The target is the probable chemoreceptor glutamine deamidase CheD from bacteria.

Target sequence: MRTVRVGIAESGVVVNPDSVTTLGLGSCVGVTLYDERKKIGGMVHVMLPSTELAKGGDFNKSKFADSGVPDLVDQMVRFGADRRRLVAKMAGGAQMFSVGGSGESILKIGSRNVEACRKALVGLGIPIVAEDTGGTWGRTVVLFAESGILEIRAIGRAKNQI

Starting binder: MSVKEILDKVKDQFEKVKDELKKAVKKGDDEKVEEVIDKFAKKMRKDFKKLVKKIRKDNKGNPKKLIMDIQMLMEDMYEELHEIINNPN

Co-folded model of the target and the binder:
């Protein structure tokens, strides 16, 4: 079994028995896609909600929710996944560096990333079957292609599997 | 203390934390790795609150955009620490 690492604004696809991981999800969101029949999993590490925030010139599709999520779907299909079987999970989107507990919406970058990823998945007709988002802590996540389980670890908190 | 002075201190601390983190990763000291990241995240959070307060009080230029830019900078710092865990060299 190999573990593929996805860095900031990157994506990756794995097949059974491999796994895909991303570290240090603060306000970023890890979106996973899974085809249970084919045992194909994918992950994208999204930083920003919209390509409208891209600076001029070329940009990395995986950096933004509105481009990175569709791009991951395309990658999954190229690896042989059936688009109609894809289910999604999400993790991250913390408010690591916000002012106080009540949100000024403009300073809630984590929540914006979660909502943008949700919007992208809903727009593609892909069900979100589980999520572990929000809070004020960083997360490390691993998707196992064998099971479709997303394991979530955070410093000082119990491990979660969704 | 000015916005610039606070930011300069955060950047200086970030460079020290990166060095400390690289050493802990190379030694395989997972407990120290977690401690270093957690401590720095807490410090950045305090400094971010100070920066927001100062920027709002100064109310110059576009304070909303400046606060967002600083927040993104601090998020990038946090995530860079985790890239170091992957590639400590």
């Amino acid at each position: 079994m190999r573990t593929v690492r996805v860095g900031i604004a990157e994506s990756g696809v794995v097949v059974n028995p491999d796994s895909v991981t991303t570290l240090g999800l603060g306000s970023c969101v890890g979106v996973t896609l899974y085809d249970e029949r084919k045992k194909i999993g994918g992950m994208v590490h999204v930083m920003l909600p919209s390509t409208e925030l891209a600076k001029g010139g070329d940009f990395n599709k995986s950096k933004f929710a509105d481009s990175g999520v569709p791009d991951l779907v395309d990658q999954m299909v190229r690896f042989g996944a059936d688009r109609r079987r894809l289910v999604a999970k999400m993790a991250g989107g913390a408010q690591m560096f916000s002012v106080g507990g009540s949100g000024e919406s403009i300073l809630k970058i984590g929540s914006r990333n979660v909502e943008a990823c949700r919007k992208a998945l809903v727009g593609l007709g892909i069900p979100i079957v589980a999520e572990d988002t929000g809070g004020t802590w960083g997360r490390t996540v691993v998707l196992f292609a064998e099971s479709g389980i997303l394991e979530i670890r955070a410093i000082g908190r119990a491990k979660n599997q969704i | 203390m000015s916005v610039k002075e606070i930011l300069d201190k955060v950047k200086d601390q970030f460079e020290k934390v990166k060095d400390e983190l690289k050493k802990a990763v190379k030694k395989g000291d997972d407990e120290k790795v977690e401690e270093v990241i957690d401590k720095f995240a807490k410090k950045m959070r305090k400094d971010f609150k100070k920066l927001v307060k100062k920027i709002r009080k100064d109310n110059k230029g576009n304070p909303k955009k400046l606060i967002m830019d600083i927040q993104m900078l601090m998020e990038d710092m946090y995530e860079e620490l985790h890239e170091i865990i992957n590639n400590p060299n």

None of these binders has been made or tested; all structures and binding effects are predictions.

## Trial 1

The binder's H82 rests against target L23 and G24, and its E83 hydrogen-bonds to target I8's backbone. True or false: H to L at position 82 with E to F at position 83 weakens binding.

Result: True, predicted binding weakens. The variant has no reliable placement on the target, so contacts cannot say which mutation matters.

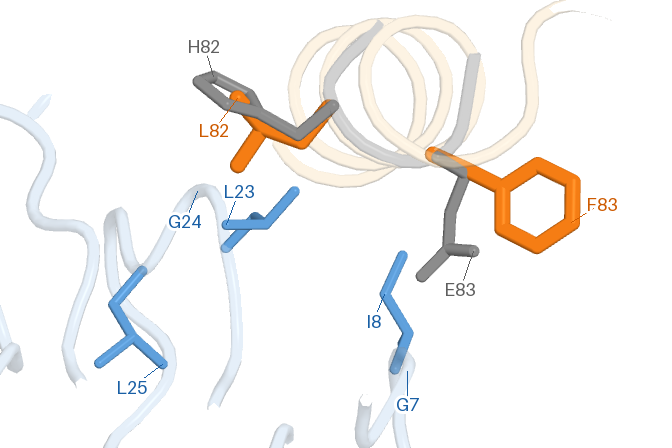
Mutations at 82 and 83, overlaid on the earlier pose near target I8, L23 and G24, with old side chains gray, new ones orange and target residues blue. Only one of the repeated predictions is pictured each time, with dashes for its possible hydrogen bonds; the discussion ignores those that don't recur across predictions.

## Trial 2

Binder R45 grazes target M96, F97 and T136, while binder F48 meets F97 and S98. Do R to A at position 45 and F to L at position 48 gain affinity?

Result: No, predicted affinity is about the same. A45 remains marginal, and L48 touches target F97 and V99, probably preserving enough hydrophobic cover.

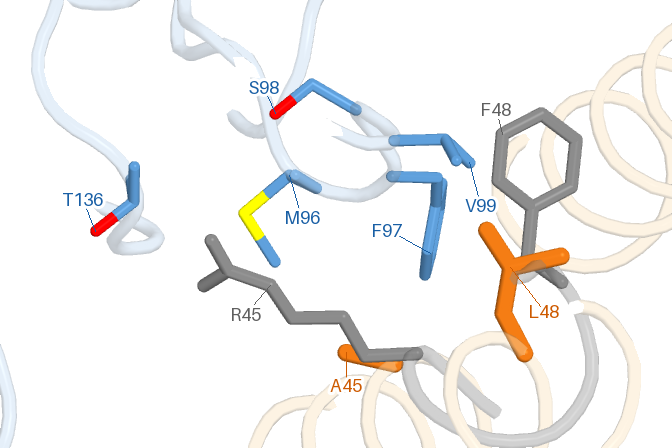
Mutations at 45 and 48 beside target M96, F97, S98 and V99.

## Trial 3

Binder M72 touches target L48 and I109; binder E79 touches I8 and C28 and hydrogen-bonds to H45. What's the verdict on M to P at position 72 with E to R at position 79?

Result: Unfavorable, with weaker predicted binding and no dependable pose. Proline may disrupt the helix, or arginine may be too bulky here.

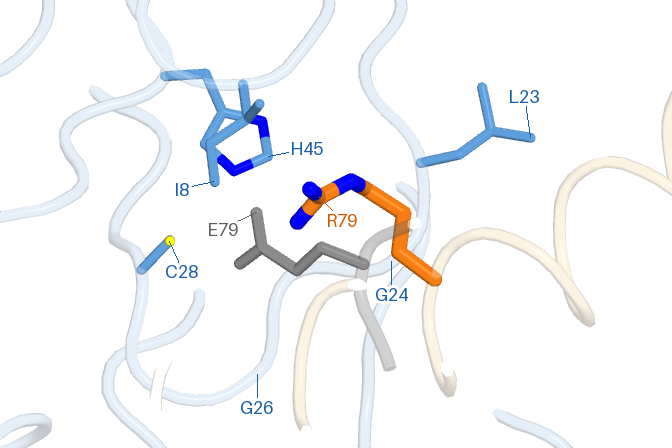
E to R at position 79 near target I8, C28 and H45.

## Trial 4

Binder Q71 and E83 hydrogen-bond to the target backbone at L107 and I8, respectively. Should we prioritize Q to I at position 71 with E to K at position 83?

Result: No particular reason; predicted binding barely shifts, and the starting binder remains the current lead. I71 still touches target L107, while K83 finds no steady partner. Both bonds seem dispensable, though a new one from binder R56 to target V99 may compensate.

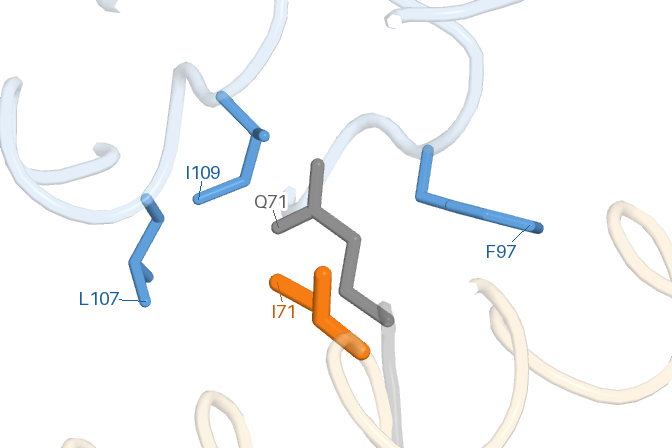
Q to I at position 71 beside target F97, L107 and I109.

## Trial 5

Binder R56 brushes target V99 and L107, and binder Y78 lies against G24, G26 and M96. True or false: R to I at position 56 with Y to S at position 78 weakens binding.

Result: True, modelled binding weakens and the pose becomes uncertain. Serine probably cannot replace a ring lying over the target's glycines, though neither mutation is tested alone.

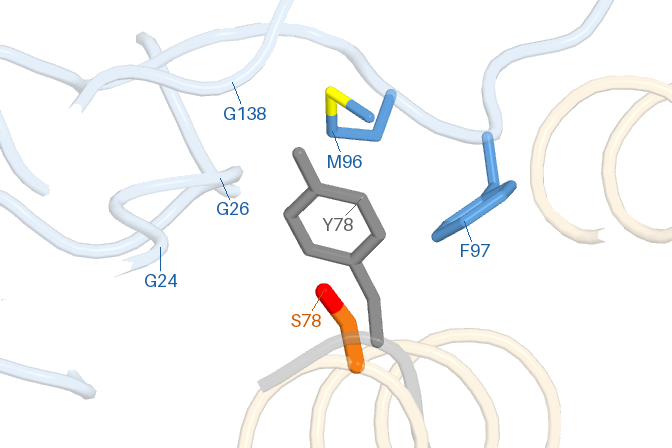
Y to S at position 78, overlaid on the earlier pose near target G24, G26 and M96.

## Trial 6

Binder M74 contacts target F97, and binder E83 contacts I8. Do M to N at position 74 and E to V at position 83 gain affinity?

Result: No, predicted affinity drops, and no convincing complex emerges. Since position 83 tolerated lysine, placing polar asparagine by target F97 is the likelier cause.

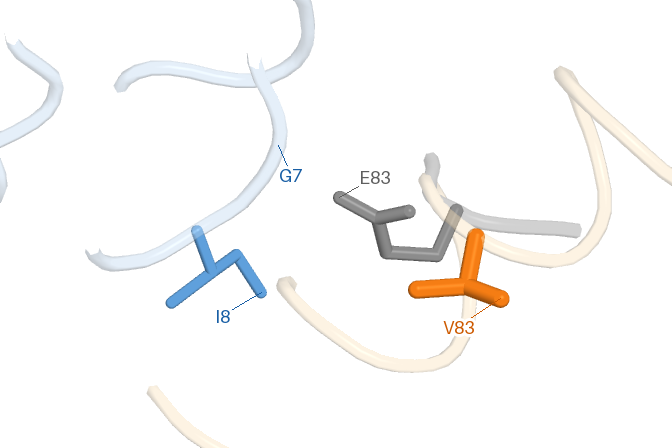
E to V at position 83, overlaid on the earlier pose near target G7 and I8.

## Trial 7

Binder E34 leans on target I155, and binder K49 skims S98. What's the verdict on E to Q at position 34 with K to Y at position 49?

Result: Unfavorable; computed binding is weaker, with no trustworthy pose. These modest starting contacts do not explain the loss.

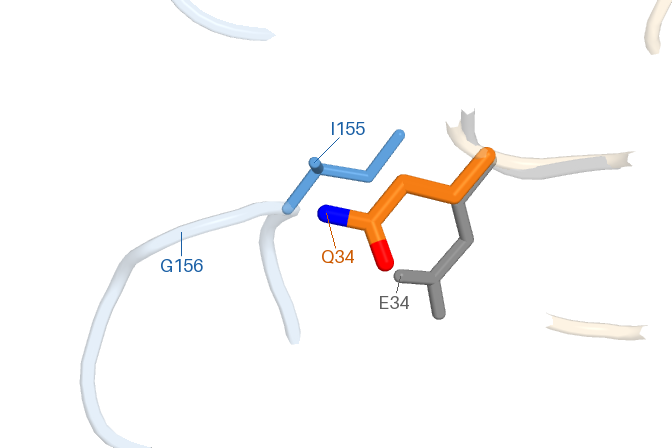
E to Q at position 34, overlaid on the earlier pose near target I155 and G156.

## Trial 8

Binder M44 and E75 both touch target F97, and E75 hydrogen-bonds to S27. Should we prioritize M to G at position 44 with E to V at position 75?

Result: Yes, predicted binding rises greatly, and this becomes the current lead. G44 hardly reaches target F97, while V75 nestles against F97 and I109. Removing a charge from these hydrophobic surroundings plausibly helps, and glycine may make room; their effects cannot be separated.

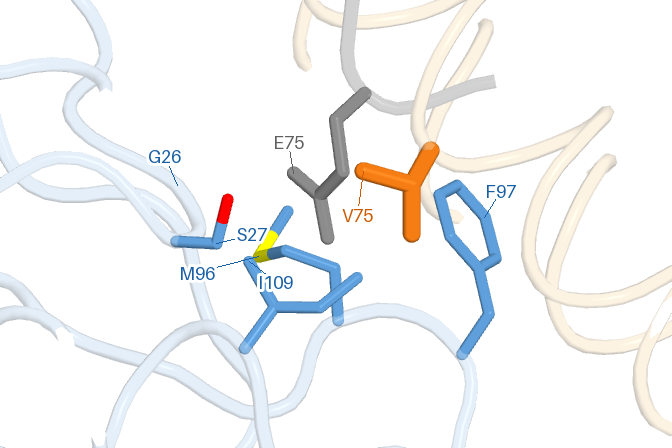
E to V at position 75 among target S27, F97 and I109.

## Trial 9

In the current lead, E34 forms a salt bridge with target R153, and H82 hydrogen-bonds to target G24's backbone. True or false: E to H at position 34 with H to T at position 82 weakens binding.

Result: True, predicted binding is far weaker. H34 touches target T140 and I155, and T82 touches G24, but the bridge and bond vanish. So does binder D30's bridge to target R5, suggesting a wider loosening.

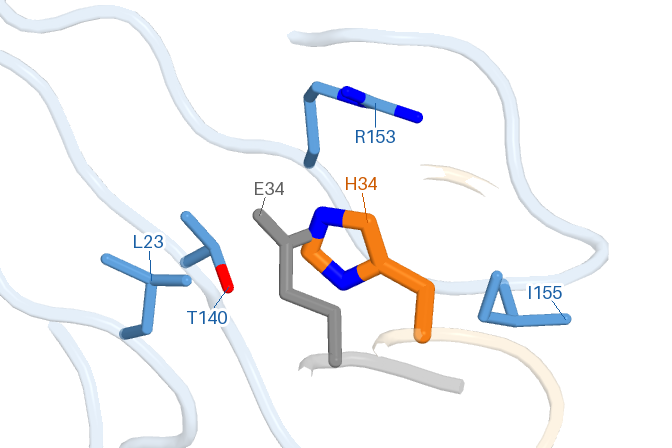
E to H at position 34 near target L23, T140, R153 and I155.

## Trial 10

Binder E34 pairs with target R153, while binder R45 touches M96 and F97 and hydrogen-bonds to T136's backbone. Do E to S at position 34 and R to Q at position 45 gain affinity?

Result: No, predicted affinity falls sharply. S34 hydrogen-bonds to target T140 and R153, and Q45 to the backbone of F97 and S98. Neutral hydrogen bonds may be poor substitutes for the charge pair.

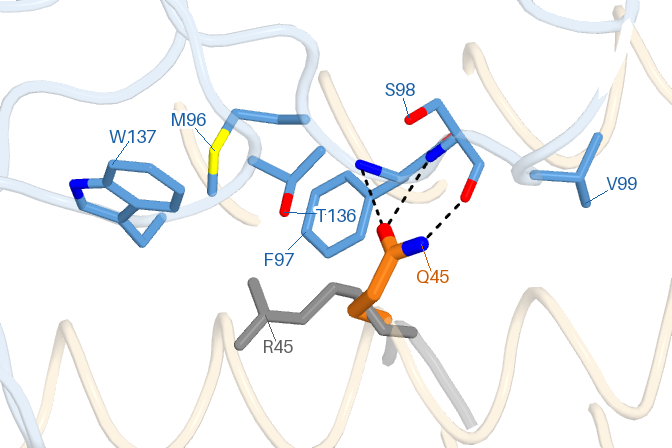
R to Q at position 45 near target F97, S98 and T136.

## Trial 11

Binder D30 forms a salt bridge with target R5, and binder Q71 hydrogen-bonds to the backbone of F97 and L107. What's the verdict on D to E at position 30 with Q to R at position 71?

Result: Strongly unfavorable, with much weaker predicted binding and no credible pose. Position 71 earlier accepted isoleucine, so arginine's length and charge are suspects, though the longer acid could also misfit.

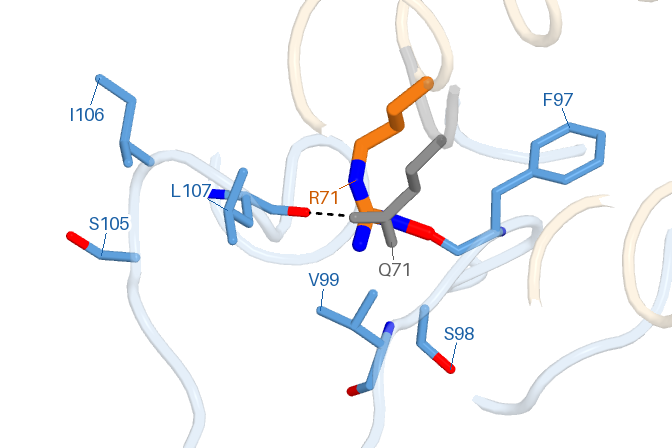
Q to R at position 71 near target F97 and L107.

## Trial 12

Binder D38 touches target I155, and binder E79 touches I8 and M47. Should we prioritize D to Y at position 38 with E to N at position 79?

Result: Yes, predicted binding improves, and both mutations join the current lead. Y38 and N79 keep the same partners. Uncharged side chains probably suit these hydrophobic neighbors better, since burying an acid means stripping away its water.

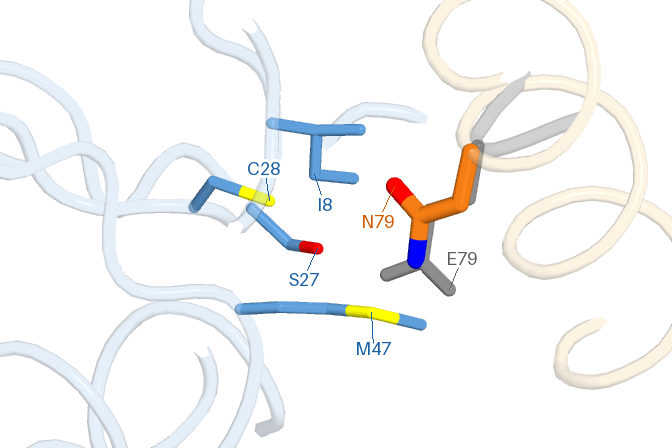
E to N at position 79 beside target I8 and M47.

## Trial 13

Binder I37 has no steady target contact, and binder E83 rests on target I8. True or false: I to L at position 37 with E to F at position 83 weakens binding.

Result: False, predicted binding strengthens, and this becomes the current lead. L37 only grazes target G24, whereas F83 spreads across I8, A9 and M47, making hydrophobic burial the likely gain. F83 also appeared in trial 1, so context evidently matters.

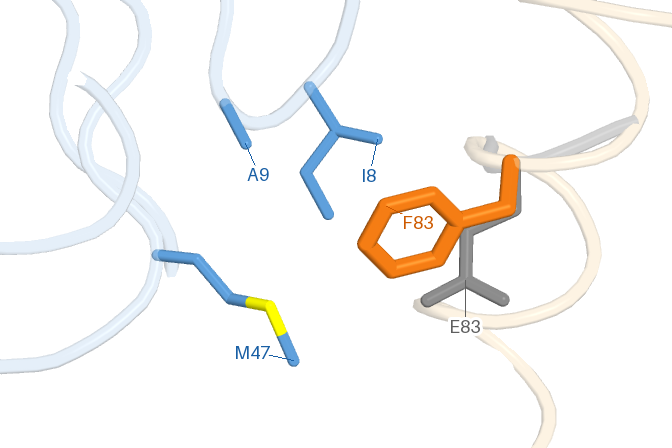
E to F at position 83 against target I8, A9 and M47.

## Trial 14

Binder M68 touches target L107; binder H82 touches I8 and hydrogen-bonds to G24. Do M to R at position 68 and H to L at position 82 gain affinity?

Result: No, predicted affinity is essentially unchanged. R68 lies along target I106 and L107, and L82 covers I8 and G24 without the bond. Packing may suffice at position 82 in this binder.

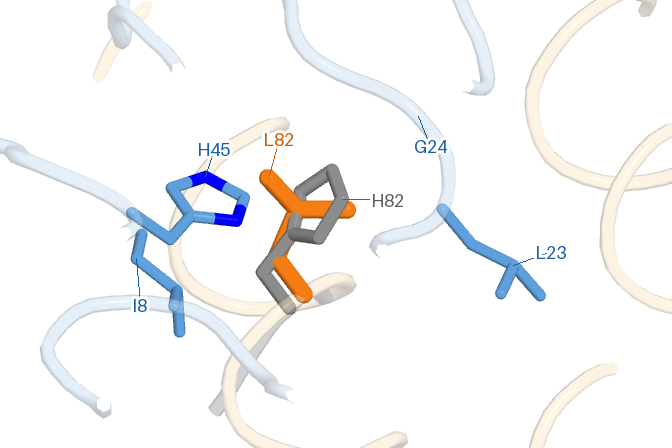
H to L at position 82 beside target I8, L23 and G24.

## Trial 15

Binder K64 touches target E104, and binder H82 sits against I8 and G24. What's the verdict on K to R at position 64 with H to L at position 82?

Result: Indifferent, with no real predicted change. R64 shifts to target I106, and L82 again keeps histidine's neighbors, supporting the idea that its hydrogen bond is optional.

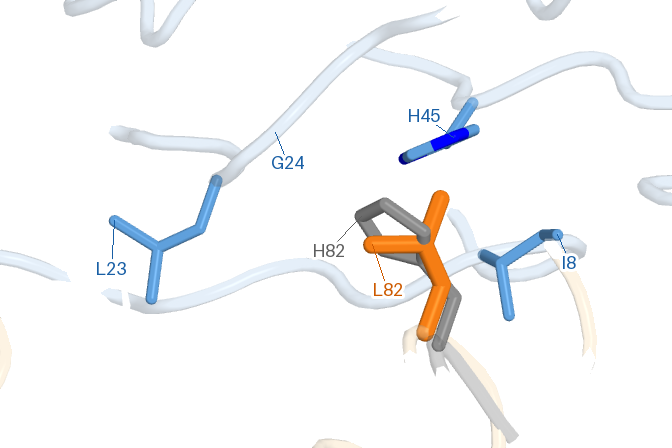
H to L at position 82 near target I8, G24 and H45.

## Trial 16

Binder V25 barely reaches target R5, while binder R45 touches M96 and hydrogen-bonds to T136. Should we prioritize V to R at position 25 with R to L at position 45?

Result: No, predicted binding falls. R25 brings positive charge close to target R5, and L45 trades its bond for contact with F97. Repulsion is the likelier cause, since position 45 earlier tolerated alanine.

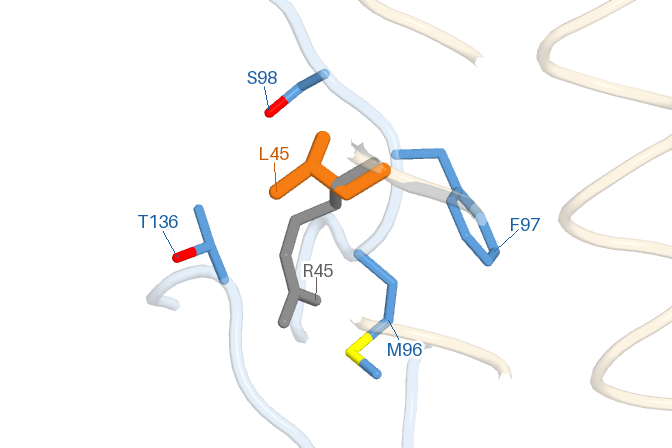
R to L at position 45 near target M96, F97 and T136.

## What the target wants

The best design comes from trial 13 and carries L37, Y38, G44, V75, N79 and F83. It has a confidently modelled interface and far stronger predicted binding than the start.

Final binder: MSVKEILDKVKDQFEKVKDELKKAVKKGDDEKVEEVLYKFAKKGRKDFKKLVKKIRKDNKGNPKKLIMDIQMLMVDMYNELHFIINNPN

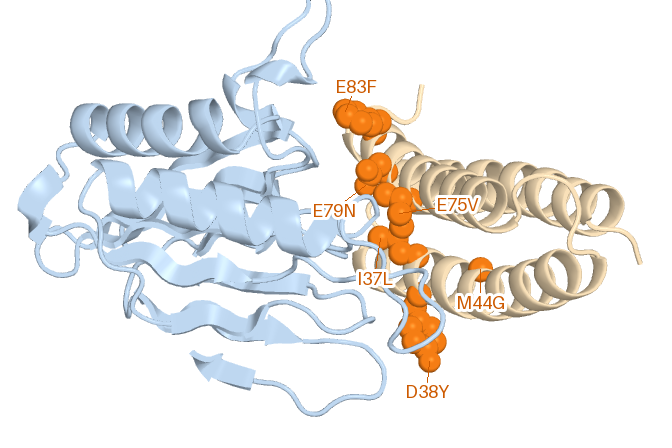
The final complex, with the target pale blue, the binder pale orange and mutated side chains as orange spheres.

The predictions favor hydrophobic cover for the target's F97, V99, L107 and I109, supplied by binder F48, V52, M68, M72 and M74, with Y78 lying across target G26 and M96. They favor uncharged replacements for the acids at binder positions 38, 75, 79 and 83: tyrosine by target I155, valine at 75, and asparagine and phenylalanine by target I8 and M47. Acids belong at binder 30 and 34, facing target R5 and R153. Position 82 accepts histidine or leucine in the final design.

The predictions argue against replacing binder E34, shrinking Y78, making position 74 polar, putting proline at 72, or putting arginine at 25, 71 or 79. Every mutation was tried in a pair, so these preferences remain inferences.